# Redesigning a minibinder against a PadR-family protein

The target, a bacterial transcription regulator PadR N-terminal domain-containing protein: MDKEIMKGSIDILLLSIVNTKDMYGYEMVKKLKHNSGELYNMGEGTLYPALKRLENKKWLESYWDNPEVGARRKYYRITDSGKKELARKLQEWKKISDLIKVCSEGIAWIKPLKPTLGKS

The starting 65-residue minibinder: QPNSPDAFARRVNANPETYLEESEDAFFDSMSEGELMGMFMDIFNLLDGMKDEIWKAVFGEDALQ

In silico complex, binder last:
Amino acid sequence: MDKEIMKGSIDILLLSIVNTKDMYGYEMVKKLKHNSGELYNMGEGTLYPALKRLENKKWLESYWDNPEVGARRKYYRITDSGKKELARKLQEWKKISDLIKVCSEGIAWIKPLKPTLGKS
Amino acid sequence: QPNSPDAFARRVNANPETYLEESEDAFFDSMSEGELMGMFMDIFNLLDGMKDEIWKAVFGEDALQ
Repeated sequence: MDKEIMKGSIDILLLSIVNTKDMYGYEMVKKLKHNSGELYNMGEGTLYPALKRLENKKWLESYWDNPEVGARRKYYRITDSGKKELARKLQEWKKISDLIKVCSEGIAWIKPLKPTLGKS
Repeated sequence: QPNSPDAFARRVNANPETYLEESEDAFFDSMSEGELMGMFMDIFNLLDGMKDEIWKAVFGEDALQ
């Protein structure tokens, strides 16, 4: 797997969820887990380097809150340039997604293969 | 608890440079090809499951219902 394809997919994922509202890291992990049917739990070693990269590219920016209790939270907000980049990446991703689905029509990758029925 | 909202915030607050951009490449380099493919497929399935919501939010046009 090409690391740049992985990073591009993570970019789309994180920019997309932060585009709905400002979020801090915990909320992002919780949203991703929820949207995956509780199957995907993004690790901190994936999440925070990606957030740093997106901030360095000026696609996200961050600010601190001051909660009544507990530690401060670093919130991320999508920038105008981030919204433009997200739109660009989504159009490219759609082309890739459409191609993957077309190429796999004769393969059960998108439609799961059923195991032998009833036998365990 | 290490996964509480407060625990996440404390880790970031205590060491704001803990997660450098370059550690992303090191993390991926530590993974096997099977692990990378599995992670990509998880992300692809997430994006595919969210695609209509994402598309409407970004392109903002009529929901085309």

The site was largely helical. The binder's helix 1 lay near target Tyr26, Tyr48 and Trp64, its helix 2 faced target Lys3, Lys7 and Arg53, and its long helix 3 ran from target Met1 past Leu13 to Leu90 and Trp93. All structures and outcomes here were computed from models of this interface, not measured.

Each step was compared with the baseline, the best design up to then. Replacements always refer to the binder.

## Helix 1 and the central contacts

Step 1, R10M, replaced an arginine that grazed target Ala71. Predicted affinity was essentially unchanged, and the baseline stayed. Methionine grazed the same residue, suggesting that the charge mattered little here.

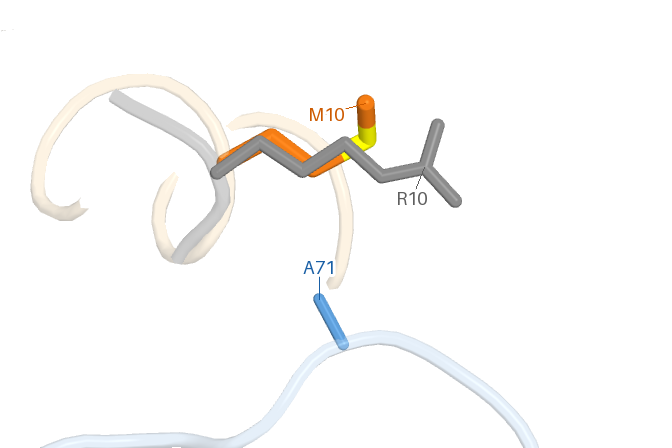
R10M beside target Ala71, with the old side chain gray, the new one orange and target residues blue. Here and below, any dashes link polar atoms that lie close in one sampled model; the description keeps to bonds found in a majority of the models.

Step 2 made V12Y, where valine had rested against target Tyr48. The variant outperformed the baseline in silico and took its place. Tyrosine kept that contact, reached target Trp64 and Lys74, and hydrogen-bonded to the lysine. Its larger, polar-tipped ring probably filled space that valine could not reach.

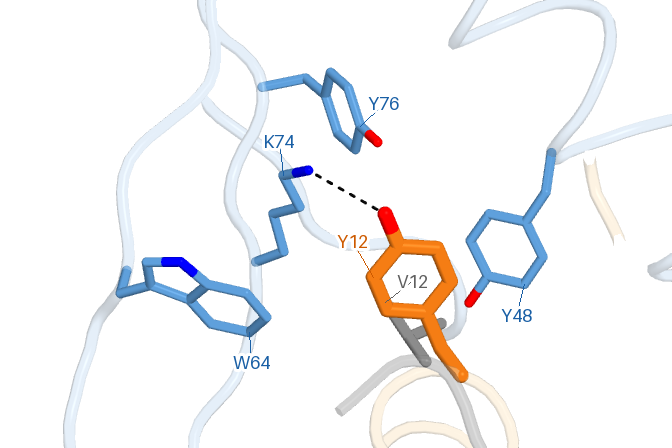
V12Y with target Tyr48, Trp64, Lys74 and Tyr76.

Step 3 combined F8N, F28Q and I43V. Phe8 had lain against target Gly25, Tyr26, Val29, Glu44 and Tyr48; Phe28 against target Lys3, Met6 and Ile10; and Ile43 against target Ser9, Ile10 and Leu13. The set was predicted to impair binding severely and was dropped. No reliable bound arrangement emerged. Removing hydrophobic bulk from all three helices was the likely cause, though no single replacement could be blamed.

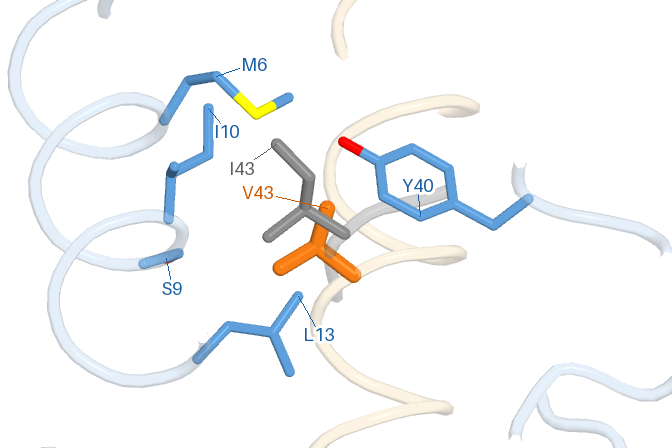
I43V with target Met6, Ser9, Ile10, Leu13 and Tyr40.

Step 4 paired N13T with E53D. Asn13 had touched target Trp64 and hydrogen-bonded to the backbone of target Arg72, while Glu53 formed a salt bridge with target Lys31. Predicted affinity decreased, so the baseline stood. Both polar links disappeared, probably because the shorter side chains could not reach their partners.

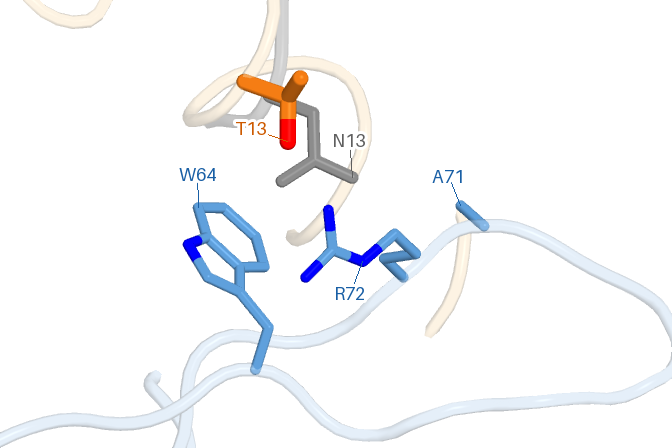
N13T with target Trp64, Ala71 and Arg72.

Step 5, L46Q, altered a helix 3 leucine nestled among target Leu13, Leu32, Asn35, Ser36 and Tyr40. This replacement was predicted to be highly damaging and was not kept. Glutamine retained only target Leu13 and Asn35. The pocket seemed to need a nonpolar occupant, as burying an amide without hydrogen-bond partners is costly.

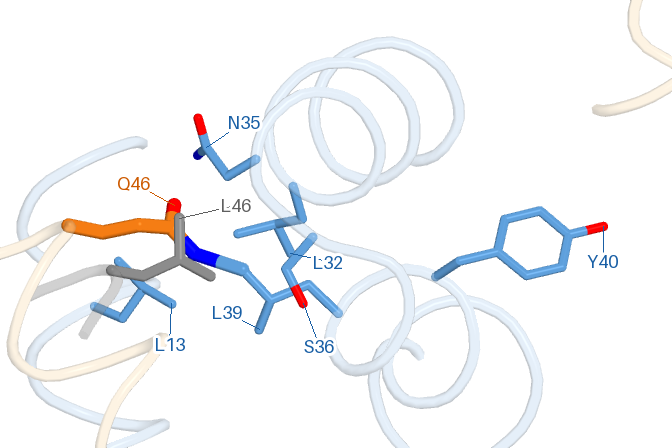
L46Q with target Leu13, Leu32, Asn35, Ser36, Leu39 and Tyr40.

## The ends of helix 3

Step 6 introduced L36S and F59Y. Leu36 had contacted target Met1 and Met6, and Phe59 had covered target Ala87, Leu90 and Gln91. The pair was predicted to be tolerated, without displacing the baseline. Serine lost target Met6, while tyrosine gave up target Leu90 but hydrogen-bonded to Gln91 and the Ala87 backbone. Gains and losses may have cancelled.

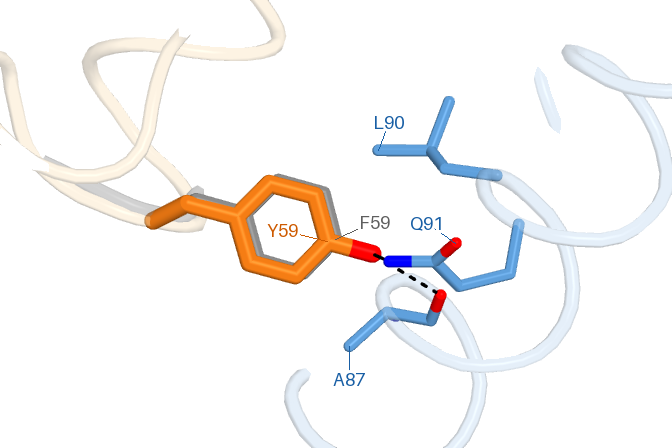
F59Y with target Ala87, Leu90 and Gln91.

Step 7 brought together L36R, D48E and V58A. Leu36 had met target Met1 and Met6, Asp48 had paired with target Lys101, and Val58 had touched target Leu86, Ala87 and Leu90. Predicted affinity increased, and all three entered the baseline. Arg36 hydrogen-bonded to the backbone of target Met1, Glu48 kept the salt bridge and added a hydrogen bond to target Ser97, and Ala58 made only glancing contact. The new polar bonds may have helped, but the individual contributions were not separated.

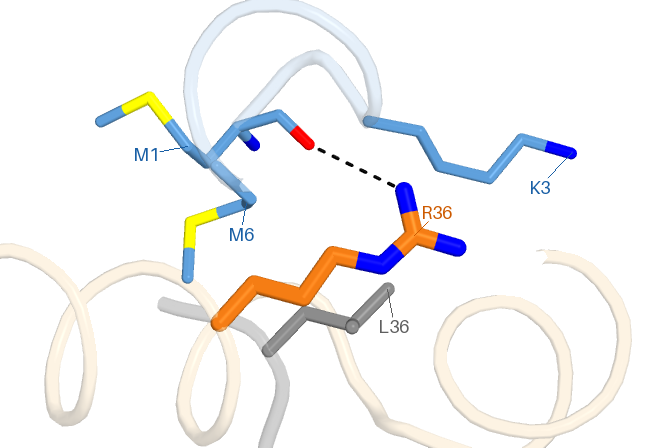
L36R with target Met1, Lys3 and Met6.

## Helix 2, the preceding loop and the flanks

Step 8, S23G, removed a helix 2 side chain that brushed target Pro49. Predicted binding held steady, as did the baseline. Glycine made no lasting contact, so the serine had apparently contributed little.

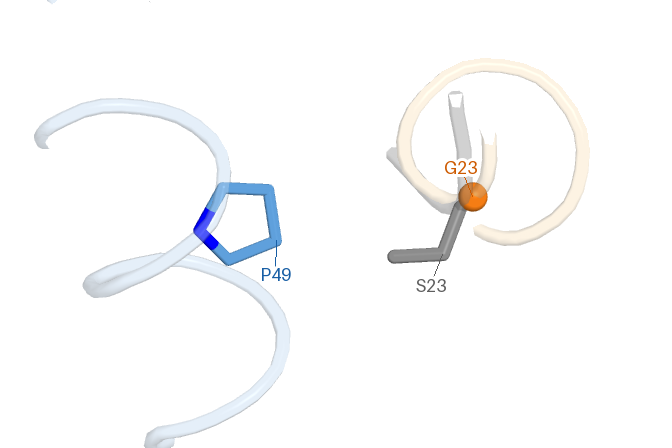
S23G near target Pro49.

Step 9 joined R11K and E24I. Arg11 had formed a salt bridge with target Glu44, and Glu24 had formed one with target Arg53 while touching Lys7 and Pro49. The variant underperformed badly in silico and was set aside. Lys11 found no steady partner, Ile24 offered only packing, and the binder shifted on the target. The lost salt bridges had plausibly helped hold it in position.

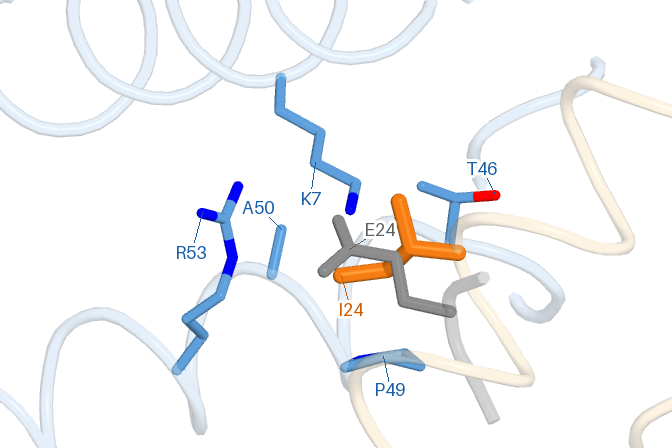
E24I with target Lys7, Thr46, Pro49, Ala50 and Arg53.

Step 10, A58Y, enlarged a residue near the end of helix 3 that skimmed target Asn19 and Leu90. It was predicted to diminish binding and went no further. Tyrosine settled against target Ala87 and Leu90, but binder Glu53 and Ala57 lost touch with target Thr20. The ring may have nudged the helix away, showing that a new contact can cost others.

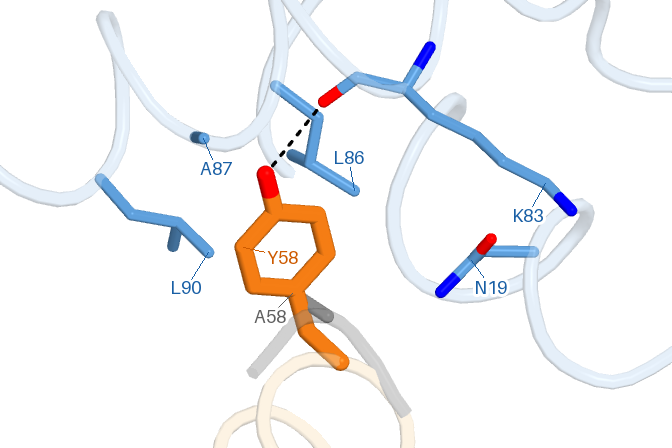
A58Y with target Asn19, Lys83, Leu86, Ala87 and Leu90.

Step 11 made T18E and L20T in the loop, where Thr18 had no stable target contact and Leu20 just reached target Pro49. Together they were predicted to improve binding, giving a new baseline. Their own contacts were unchanged and did not explain the result. Nearby, binder Glu21 traded its packing against target Arg53 for a salt bridge with Lys7, so the effect may have been indirect.

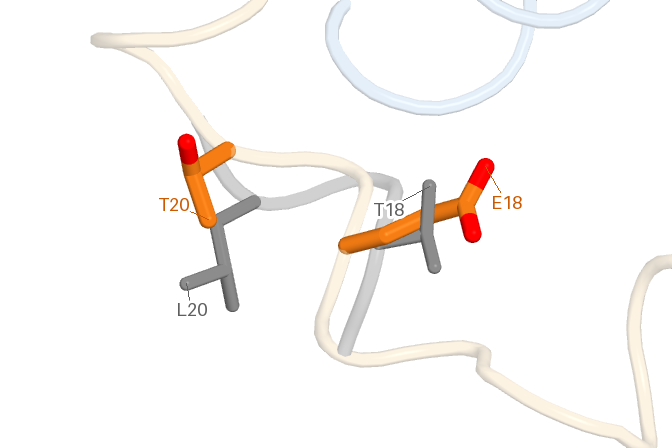
T18E and L20T, with no target residue close enough to be drawn.

Step 12 combined Y19F, E24D and R36D. Tyr19 had lain against target Glu44, Gly45, Tyr48 and Pro49, with a backbone hydrogen bond to Lys52. Glu24 had bridged to target Arg53 beside Lys7, and Arg36 had bonded to target Met1. Predicted affinity decreased sharply, and the set was discarded. Phe19 lost target Gly45 and Lys52, and Asp24 lost target Lys7, although the links to Arg53 and Met1 survived. Several small losses may have added up.

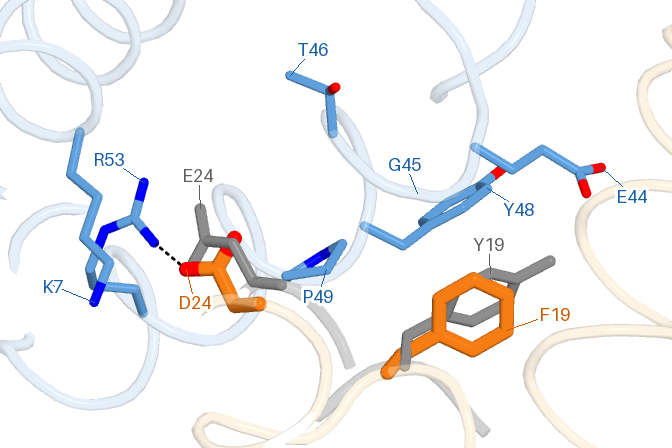
Y19F and E24D with target Lys7, Glu44, Gly45, Thr46, Tyr48, Pro49 and Arg53.

Step 13 tried F27Y with E53N. Phe27 had lightly touched target Thr46 and Ser120, while Glu53 had engaged target Thr20 and Lys31. The pair underperformed the baseline in silico and was not adopted. Tyr27 reached target Lys119, but Asn53 made no steady contact. As in step 4, losing the salt bridge was a possible cause.

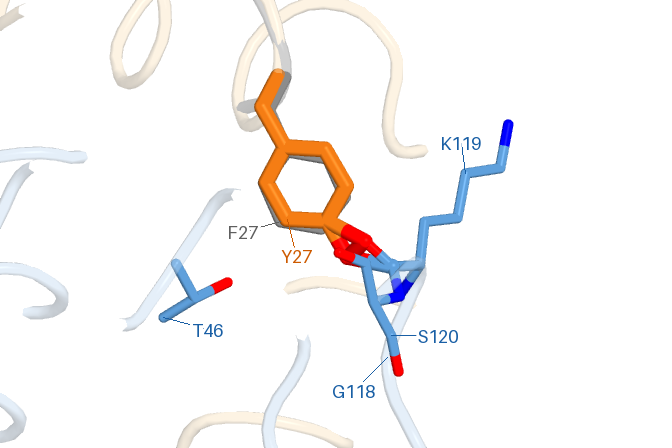
F27Y with target Thr46, Gly118, Lys119 and Ser120.

## The face of helix 3 and outlying positions

Step 14 comprised D29E, F44H and E53Y. Asp29 had paired with target Lys3, Phe44 had pressed against target Trp93, Ser97 and Ile100, and Glu53 had paired with target Lys31. These were predicted to be strongly damaging, leaving the baseline in place. Glu29 preserved its salt bridge, Tyr53 could not, and His44 only grazed target Trp93. The smaller, more polar ring probably suited that hydrophobic patch poorly.

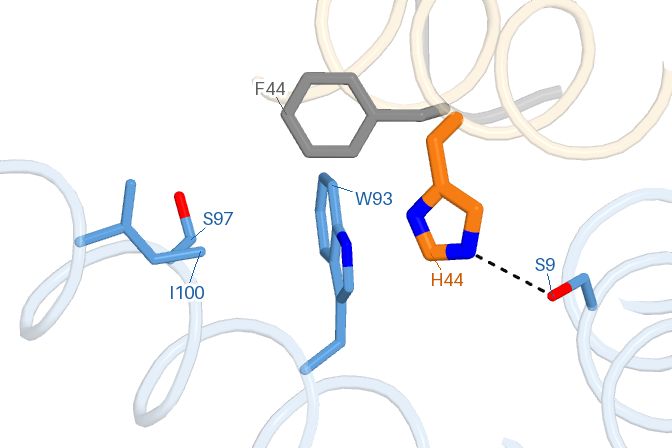
F44H with target Ser9, Trp93, Ser97 and Ile100.

Step 15 made S4A, M50I and F59V. Ser4 had brushed target Tyr26, Met50 had reached target Ile17 and Asn35, and Phe59 had covered target Ala87, Leu90 and Gln91. Predicted affinity fell steeply, and none was retained. Ala4 rested on target Tyr26, but Ile50 kept only target Asn35 and Val59 only target Ala87. The shorter, branched side chains likely left hydrophobic surface uncovered.

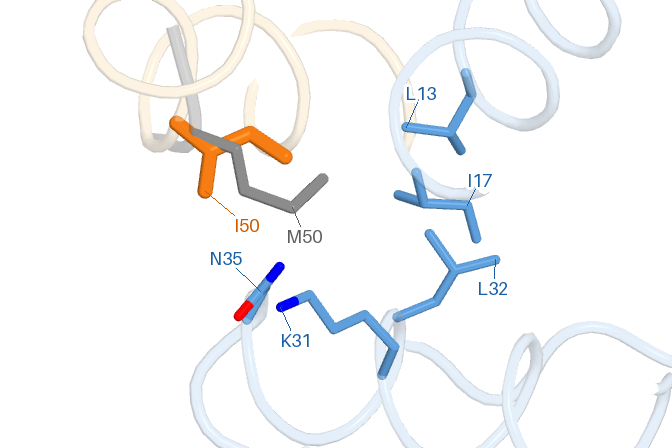
M50I with target Leu13, Ile17, Lys31, Leu32 and Asn35.

Step 16 paired R10H with R36V. Arg10 had rested on target Ala71, and Arg36 had hydrogen-bonded to the backbone of target Met1. The pair was predicted to impair binding and was rejected. His10 made lighter contact, and Val36 still touched target Met1 but lost the bond. Since position 10 had tolerated methionine, position 36 was the likelier cause, though this was not isolated.

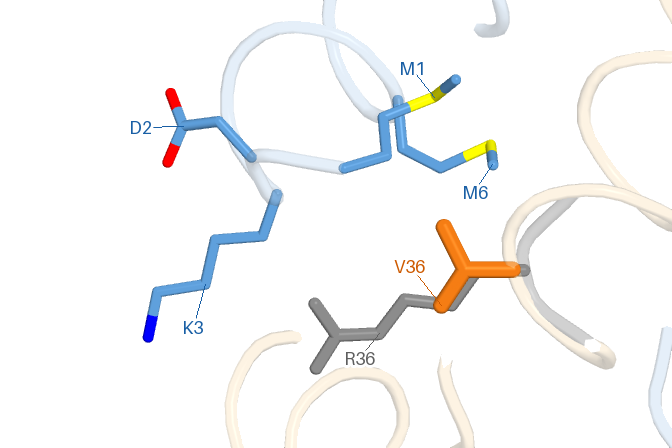
R36V with target Met1, Asp2, Lys3 and Met6.

Step 17 combined Y19F, L46M and E48K. Tyr19 had spanned target Glu44 to Lys52, Leu46 had filled the pocket by target Leu13 and Leu32, and Glu48 had bonded to target Ser97 and Lys101. The set was predicted to diminish binding greatly, so the baseline remained. Phe19 again lost the bond to target Lys52, Met46 lost target Asn35, and Lys48 lost both partners. Placing a positive charge near target Lys101 probably contributed.

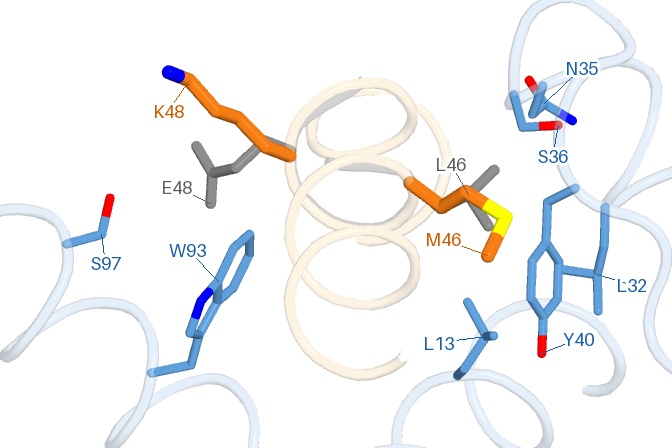
L46M and E48K with target Leu13, Leu32, Asn35, Ser36, Tyr40, Trp93 and Ser97.

Step 18, E48D, shortened the acid linked to target Ser97 and Lys101. The reversion was predicted to be neutral, and the baseline kept glutamate. Aspartate held the salt bridge without the hydrogen bond. Charge thus appeared to matter more than length, and the gain in step 7 probably came from L36R, V58A or both.

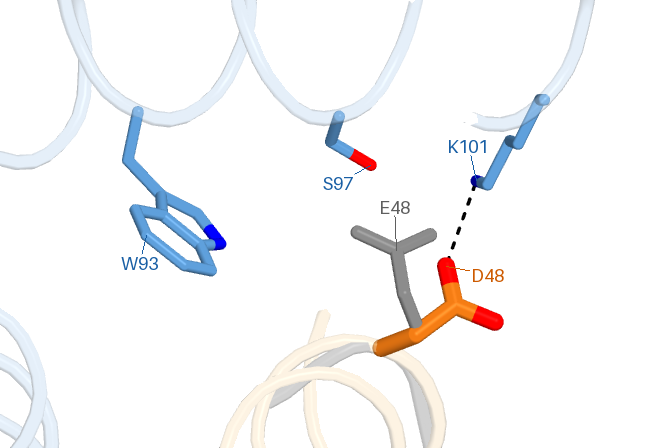
E48D with target Trp93, Ser97 and Lys101.

## The interface as a whole

The best design came from step 11 and carried V12Y, T18E, L20T, L36R, D48E and V58A. It far outperformed the starting design in silico, with a confidently modelled interface.

Its sequence: QPNSPDAFARRYNANPEEYTEESEDAFFDSMSEGERMGMFMDIFNLLEGMKDEIWKAAFGEDALQ

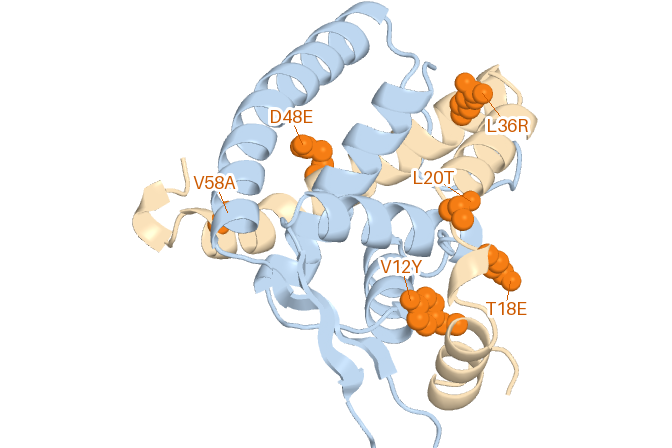
The whole final complex, with the target pale blue, the binder pale orange and side chains that differ from the start as orange spheres.

The predictions favored a hydrophobic core ringed by polar links. Among single replacements, the clearest lessons were tyrosine at binder position 12, reaching target Trp64 and Lys74, and leucine rather than glutamine at 46. Combined replacements, less conclusively, supported keeping binder Phe8, Tyr19, Phe28, Ile43, Phe44 and Met50, with an aromatic ring at 59.

Around that core, the models favored acids at binder positions 24, 48 and 53, facing target Arg53, Lys101 and Lys31, with glutamate's reach at 24 and 53. They also favored binder Arg11 opposite target Glu44, Asn13 by the target's Arg72 backbone and Arg36 by target Met1, along with Glu18 and Thr20 in the binder's loop. Binder positions 10 and 23 showed some freedom. Predicted binding argued against smaller or more polar residues in the core, broken salt bridges, a positive charge at 48 and a bulky ring at 58.